The target is 5-carboxymethyl-2-hydroxymuconate isomerase from Chitinimonas.

Target sequence: MPHITLEYSDNLPDQPDFRALFAELHQALVSLGDVQVNDIKSRAIKLTDWYAGDGNPRHAFVHLKLYFINRRTDEFKRRALAVMQPIVAAHYATSLNERDCQLCFELVDIQGDYYAKIVSN

Starting nanobody (VHH), numbered sequentially rather than by an antibody scheme: QLQLVESGGGLVQPGGSLRLSCEASGSSISNDHVAWYRQAPGKQRELVAWISDEGDTRYADSVKGRFTISRDNAKNTVYLQMNSLRPEDTAIYYCAAQEKRGYIIRYHWGKGTPVTVSS

Backbone model:
Amino acid sequence: MPHITLEYSDNLPDQPDFRALFAELHQALVSLGDVQVNDIKSRAIKLTDWYAGDGNPRHAFVHLKLYFINRRTDEFKRRALAVMQPIVAAHYATSLNERDCQLCFELVDIQGDYYAKIVSN
Amino acid sequence: QLQLVESGGGLVQPGGSLRLSCEASGSSISNDHVAWYRQAPGKQRELVAWISDEGDTRYADSVKGRFTISRDNAKNTVYLQMNSLRPEDTAIYYCAAQEKRGYIIRYHWGKGTPVTVSS
């Protein structure tokens, strides 16, 4: 744990190198302290069935959910969201300029009693 | 409307120094996070340095120890001091401000200032 899920509408002009993007995000999270790089798992999900606002085809979005077990301070959570924003914005710079694009960031608290991970030997 | 104008770019030899300025007008950036980005031709734009509204800083690994971001809120300006420049630092450098209104962040981009490092 943590997990990153990045969902995006399929009308964005940017095509990020997601391996590079997630590597940058993982390093940024580790820099906050008390985060181990090998615990972070990230994925990008291209959305083909979506609708935004009033349906204007210029509407576009990226939604990043960062999942943490709910034991972190509010300050840590705010810093975690803040450190990711400039990195994702770099990868979607054209989309921000050429579309009505929203990059949305959300931290999702996970109750520790409802999360489990099996590790290999 | 918030507008950002970068200046201070130019041609410099390897090992040289430049100081970039990002001057804001139209509104104050004192409560905004501000970042420097760079983009070389045919490459993706990358984050170089970031400074929070409270003065916390972060740097890309490729520039740590060589670049320093700073802000002067009285002048509505953010700086990037670039020392020990290398040919791989050649790019157009962009300033961006994160204007926060509650949970909504508006990104404002400058038009860029070119930096060329070559012998």

All structures and outcomes described here were predicted by a model, and none was measured in an experiment.

The first mutant made the edit R58H on the starting nanobody, the initial template. In the binder's CDR2, R58 hydrogen-bonded to target S31 and rested against V83. The mutant ranked about the same, so the template was kept. Histidine lost the hydrogen bond but lay against target A28 and V83, suggesting that the bond was dispensable or that nonpolar contact made up for it.

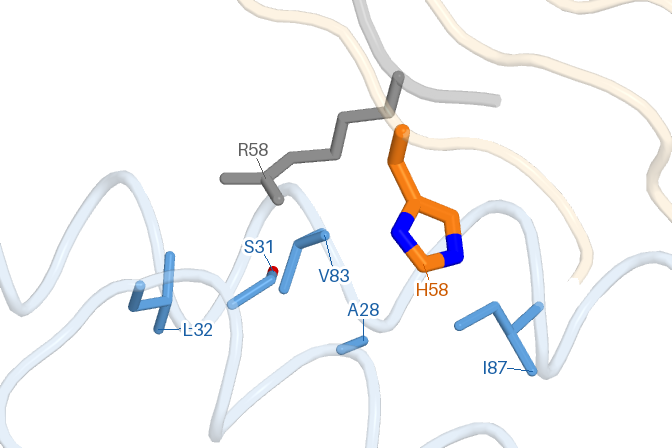
R58H is shown with the old side chain in gray, the new one in orange, and target A28, S31, L32, V83 and I87 in blue. Dashes in these pictures mark polar contacts in a single prediction; the discussion ignores those that don't recur across predictions.

R58Q replaced the same arginine, with its contacts to target S31 and V83. This edit was predicted to be harmless but no improvement, and was not kept. Glutamine only grazed target A28 and V83, so neither arginine's charge nor its hydrogen bond seemed essential.

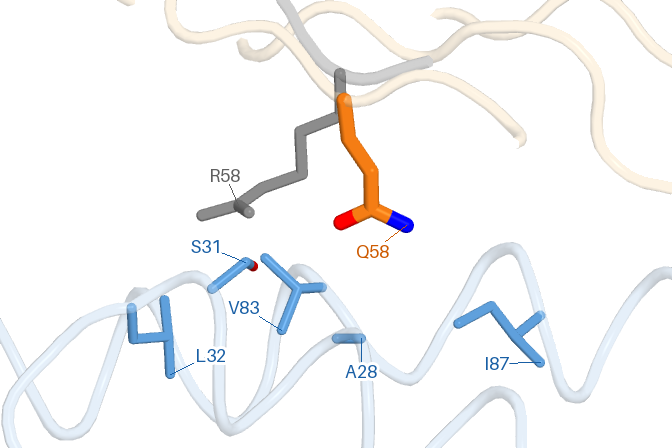
R58Q is shown with target A28, S31, L32, V83 and I87.

In CDR3, Y107N exchanged a tyrosine that lay against target A89 for a small amide. The mutant underperformed the template in silico. It could not be placed reliably on the target, perhaps because asparagine lacked the broad nonpolar face with which a ring covers an alanine methyl group.

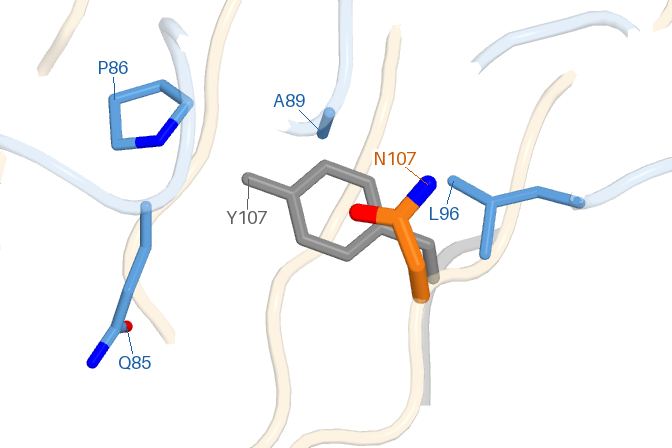
Y107N appears beside target Q85, P86, A89 and L96.

I105L altered a CDR3 isoleucine that only brushed target Q85. It ranked worse, and no dependable binding arrangement emerged. So slight an original contact did not explain the loss, although isoleucine's branching near the backbone may have helped shape the loop.

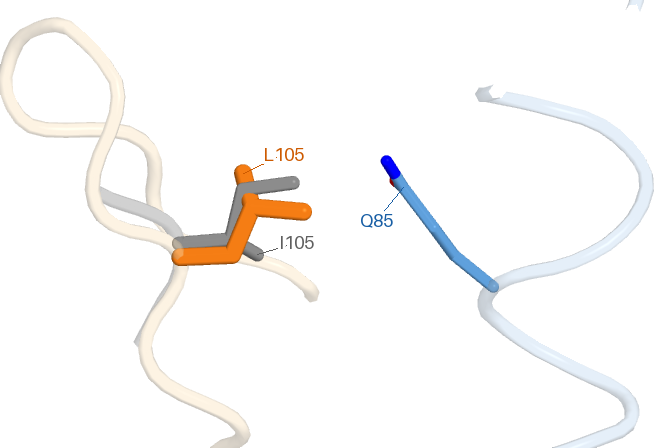
I105L is drawn with target Q85.

Y107F removed the hydroxyl from the binder ring that covered target A89. This mutant outperformed the template in silico and replaced it. Phenylalanine kept the A89 contact, while binder W50 gained one with target V83. Together with Y107N, this suggested that the ring was the useful part of tyrosine at this nonpolar spot.

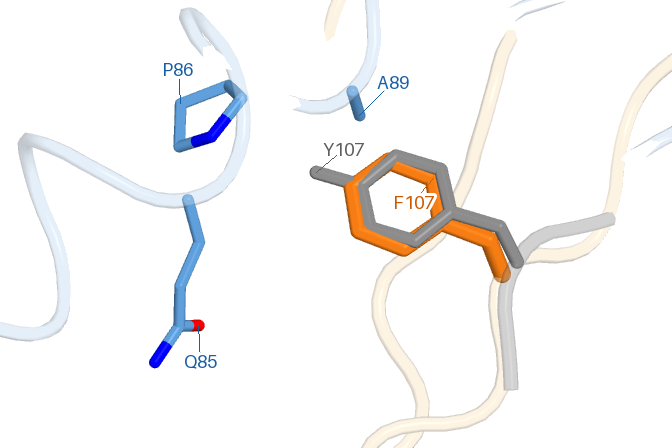
Y107F is shown with target Q85, P86 and A89.

R58N+Q98H changed two loops of the new template. Binder R58 touched target A28 and V83 and hydrogen-bonded to S31, while Q98 in CDR3 hydrogen-bonded to target Q85. The pair ranked far worse and gave no trustworthy complex. Earlier tolerance at position 58 cast suspicion on Q98H, but the two effects were not separated.

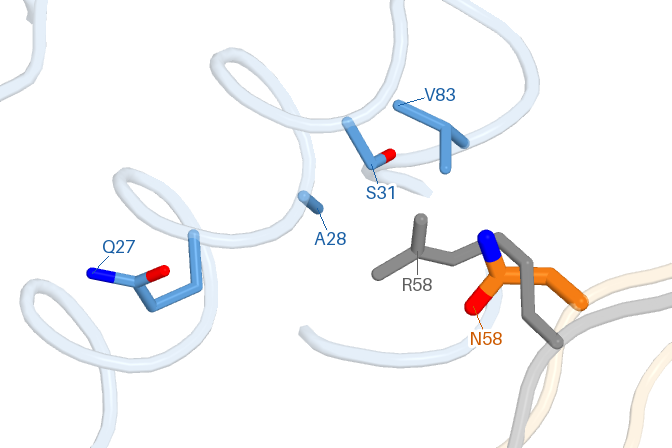
The R58N edit is shown with target Q27, A28, S31 and V83.

W50Y shrank the CDR2 tryptophan that spanned A82, V83 and P86 on a helical stretch of the target. The edit was predicted to be harmful. Tyrosine reached only P86, probably because a single ring could not cover as much nonpolar surface as tryptophan's fused rings.

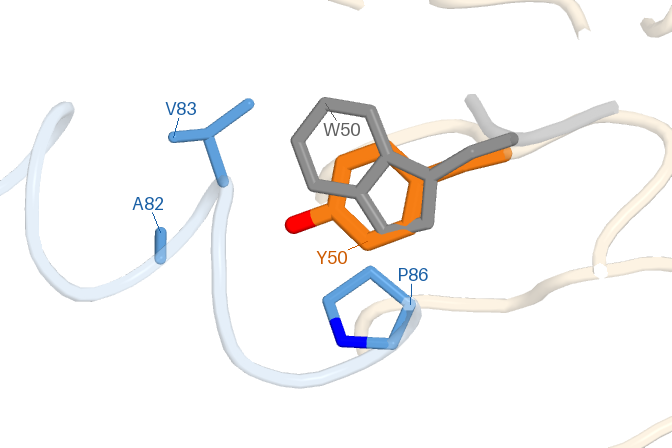
W50Y appears with target A82, V83 and P86.

Q98V put a short hydrophobic side chain in place of the binder glutamine that hydrogen-bonded to target Q85. In silico, it underperformed by a wide margin. Its position on the target was uncertain, but valine's side chain cannot form hydrogen bonds. A need for glutamine's reach and amide group would fit both this result and the mutant containing Q98H.

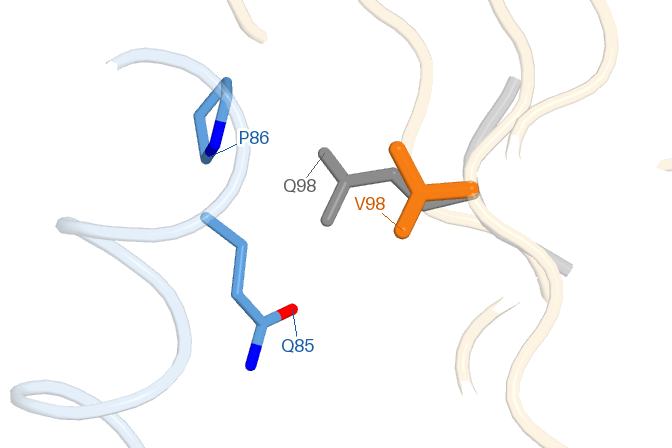
Q98V is drawn beside target Q85 and P86.

N31I+R58L combined an edit in CDR1, where N31 had no consistent target contact, with replacement of the arginine touching target A28, V83 and S31. The mutant ranked better, and both edits entered the template. Binder I31 still made no lasting contact, whereas L58 nestled against target A28, V83 and now I87. Leucine's match to this hydrophobic patch was a plausible cause, though neither edit was tested alone.

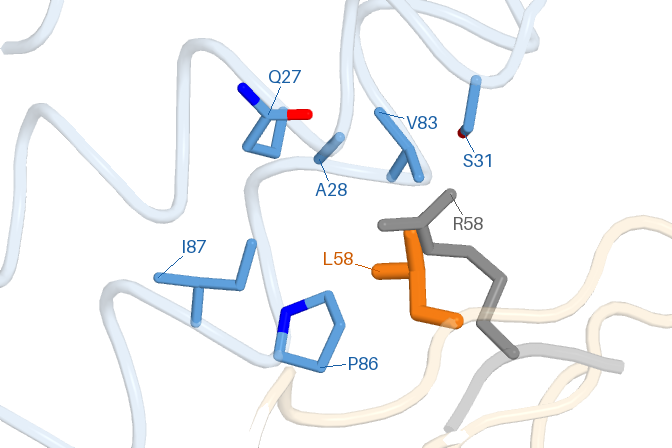
The R58L edit is shown with target Q27, A28, S31, V83, P86 and I87.

H33N changed a CDR1 histidine that made only glancing contact with target A82. It was predicted to be helpful and was carried forward into the template. Asparagine touched A82 just as lightly, so the contacts did not account for the gain.

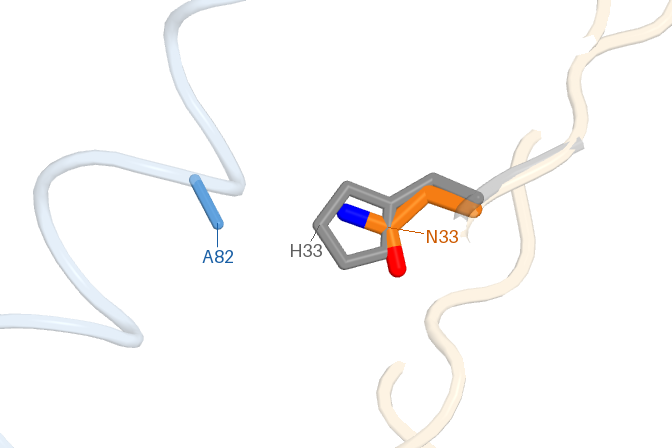
H33N appears next to target A82.

W50L+L58T altered two CDR2 residues: W50, lying over target A82, V83 and P86, and L58, against A28, V83 and I87. The result ranked far worse than the template. No reliable complex was obtained. Shrinking both side chains, and making one polar, probably removed much of the hydrophobic cover around V83, though each edit's share was unknown.

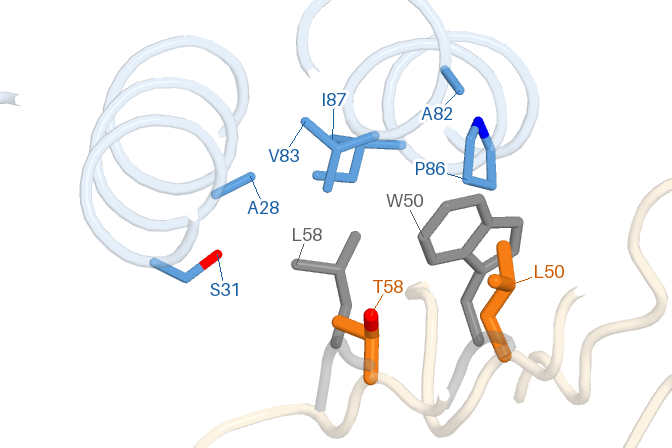
W50L+L58T is shown with target A28, S31, A82, V83, P86 and I87.

F107W enlarged the binder ring resting on target A89. This mutant underperformed in silico, even though tryptophan kept A89 and also reached target P86. Extra contact was therefore no guarantee of improvement. Across the variants tried, position 107 seemed to prefer a ring of moderate size with no polar group.

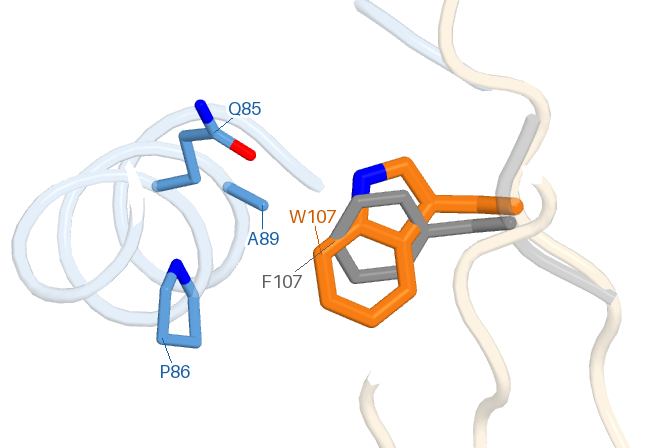
F107W is drawn with target Q85, P86 and A89.

W50I, made on its own, replaced the binder tryptophan covering target A82, V83 and P86. The prediction was that it would be very harmful, and the nanobody had no well-defined placement. As with the mutant containing W50L, a smaller aliphatic side chain apparently could not stand in for a broad, flat ring system.

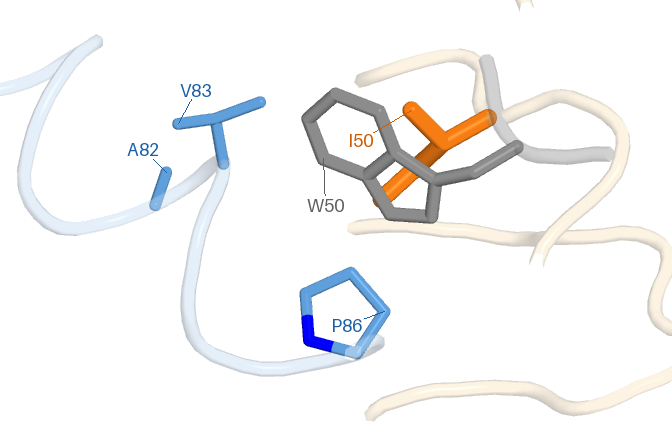
W50I is shown beside target A82, V83 and P86.

I105Y introduced an aromatic ring where the CDR3 isoleucine skimmed target Q85. The mutant ranked worse. Tyrosine made the same marginal contact, leaving the loss unexplained at the interface, although a role for isoleucine in loop shape would fit this and I105L alike.

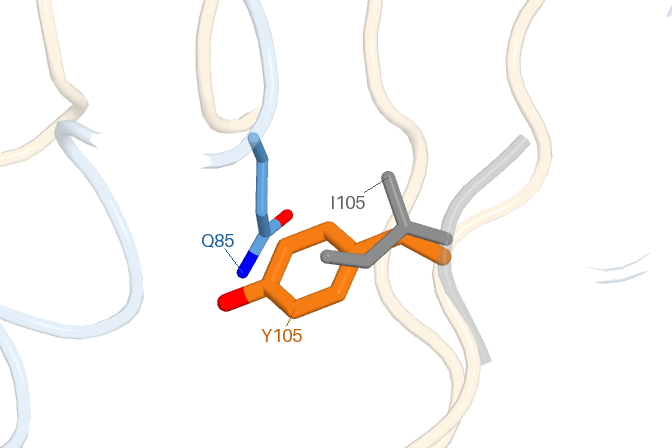
I105Y appears with target Q85.

E54D shortened a CDR2 glutamate that sat near another negative charge, target E75. The ranking was essentially unchanged, and the template retained E54. Aspartate formed a salt bridge with target R78, which may have brought little because charged groups give up favorable interactions with water when they pair.

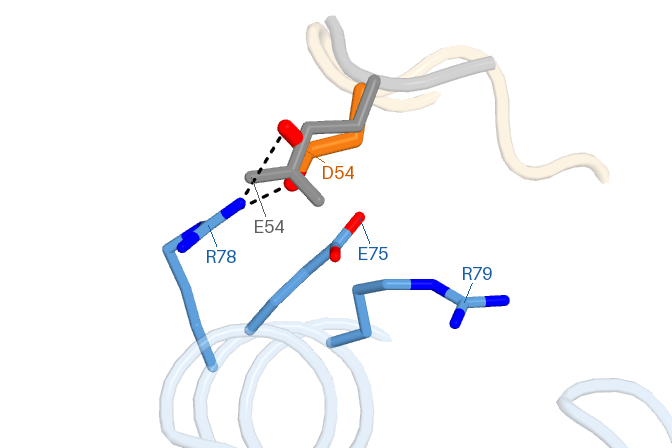
E54D is drawn with target E75, R78 and R79.

D56T+I105E replaced the CDR2 aspartate that formed a salt bridge with target R79, along with the isoleucine that brushed target Q85. The mutant underperformed heavily in silico. Binder T56 scarcely reached R79, E105 remained marginal at Q85, and framework L47 lost its contact with target I87. The missing salt bridge probably mattered, but other edits at 105 had ranked worse on their own, so either change could have contributed.

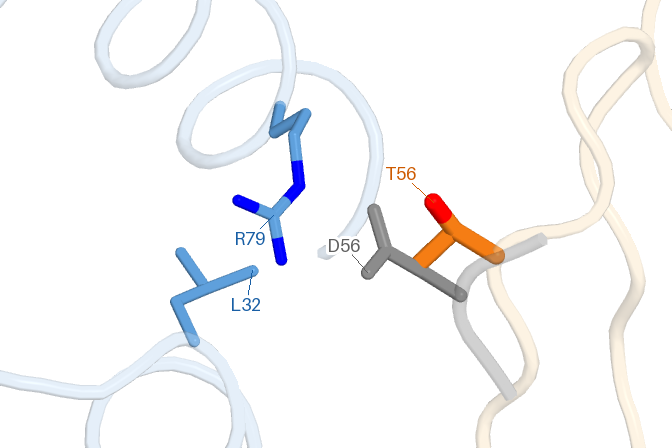
The D56T edit is shown with target L32 and R79.

W50Y was tried again, on a template that had since acquired I31, N33 and L58, with W50 still spanning target A82, V83 and P86. Once more it ranked worse. Tyrosine held V83 and P86 but missed A82, and binder L58 lost contact with target I87. Tryptophan thus seemed to cover the helix better in both backgrounds, and may also have helped position L58.

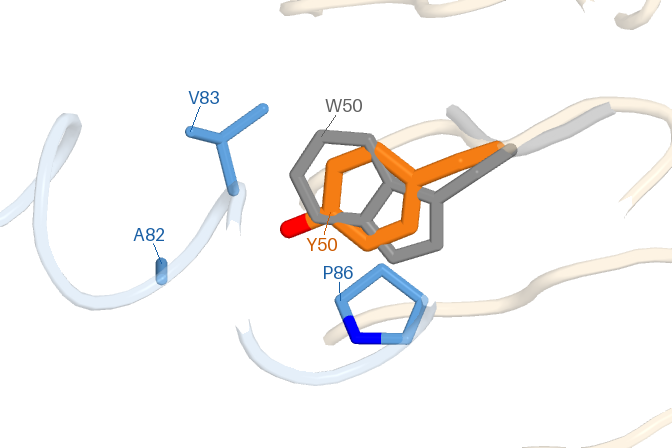
W50Y is shown against target A82, V83 and P86.

The best design overall carried N31I+H33N+R58L+Y107F. It ranked far better than the starting nanobody, although its interface was predicted with only moderate confidence.

Final sequence: QLQLVESGGGLVQPGGSLRLSCEASGSSISIDNVAWYRQAPGKQRELVAWISDEGDTLYADSVKGRFTISRDNAKNTVYLQMNSLRPEDTAIYYCAAQEKRGYIIRFHWGKGTPVTVSS

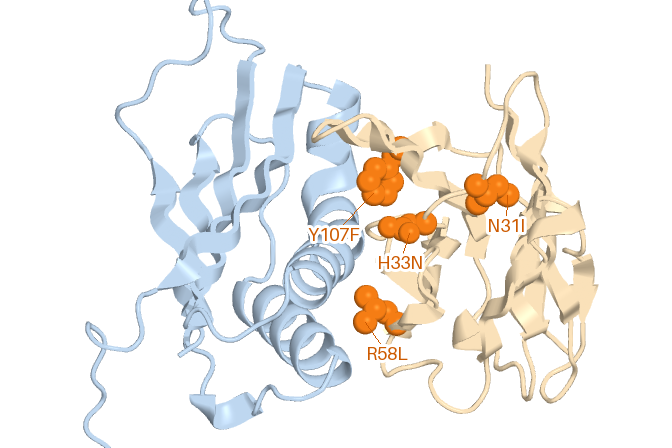
The whole final complex is shown with the target in pale blue, the binder in pale orange, and side chains that differ from the start as orange spheres.

Taken together, the predictions favored a binder that covered the target's nonpolar helical surface at A28, A82, V83, P86, I87 and A89. On the binder, that meant a broad tryptophan at 50 and a plain phenylalanine ring at 107. Position 58 tolerated several residues, and hydrophobic leucine, introduced alongside I31, was part of the best combination. Two unedited framework residues completed the patch: L47 lay against target P86 and I87, while Y37 touched A90 and hydrogen-bonded to the backbone of P86.

Around this core, the favored designs kept binder Q98 as an amide partner for target Q85 and an acidic D56 opposite target R79, although the value of that salt bridge was never isolated. The predictions also preferred I105 and N33 in the binder, for reasons the contacts did not reveal. The changes they argued against were smaller side chains at 50, polar or bulkier ones at 107, loss of the glutamine at 98, and replacement of the isoleucine at 105.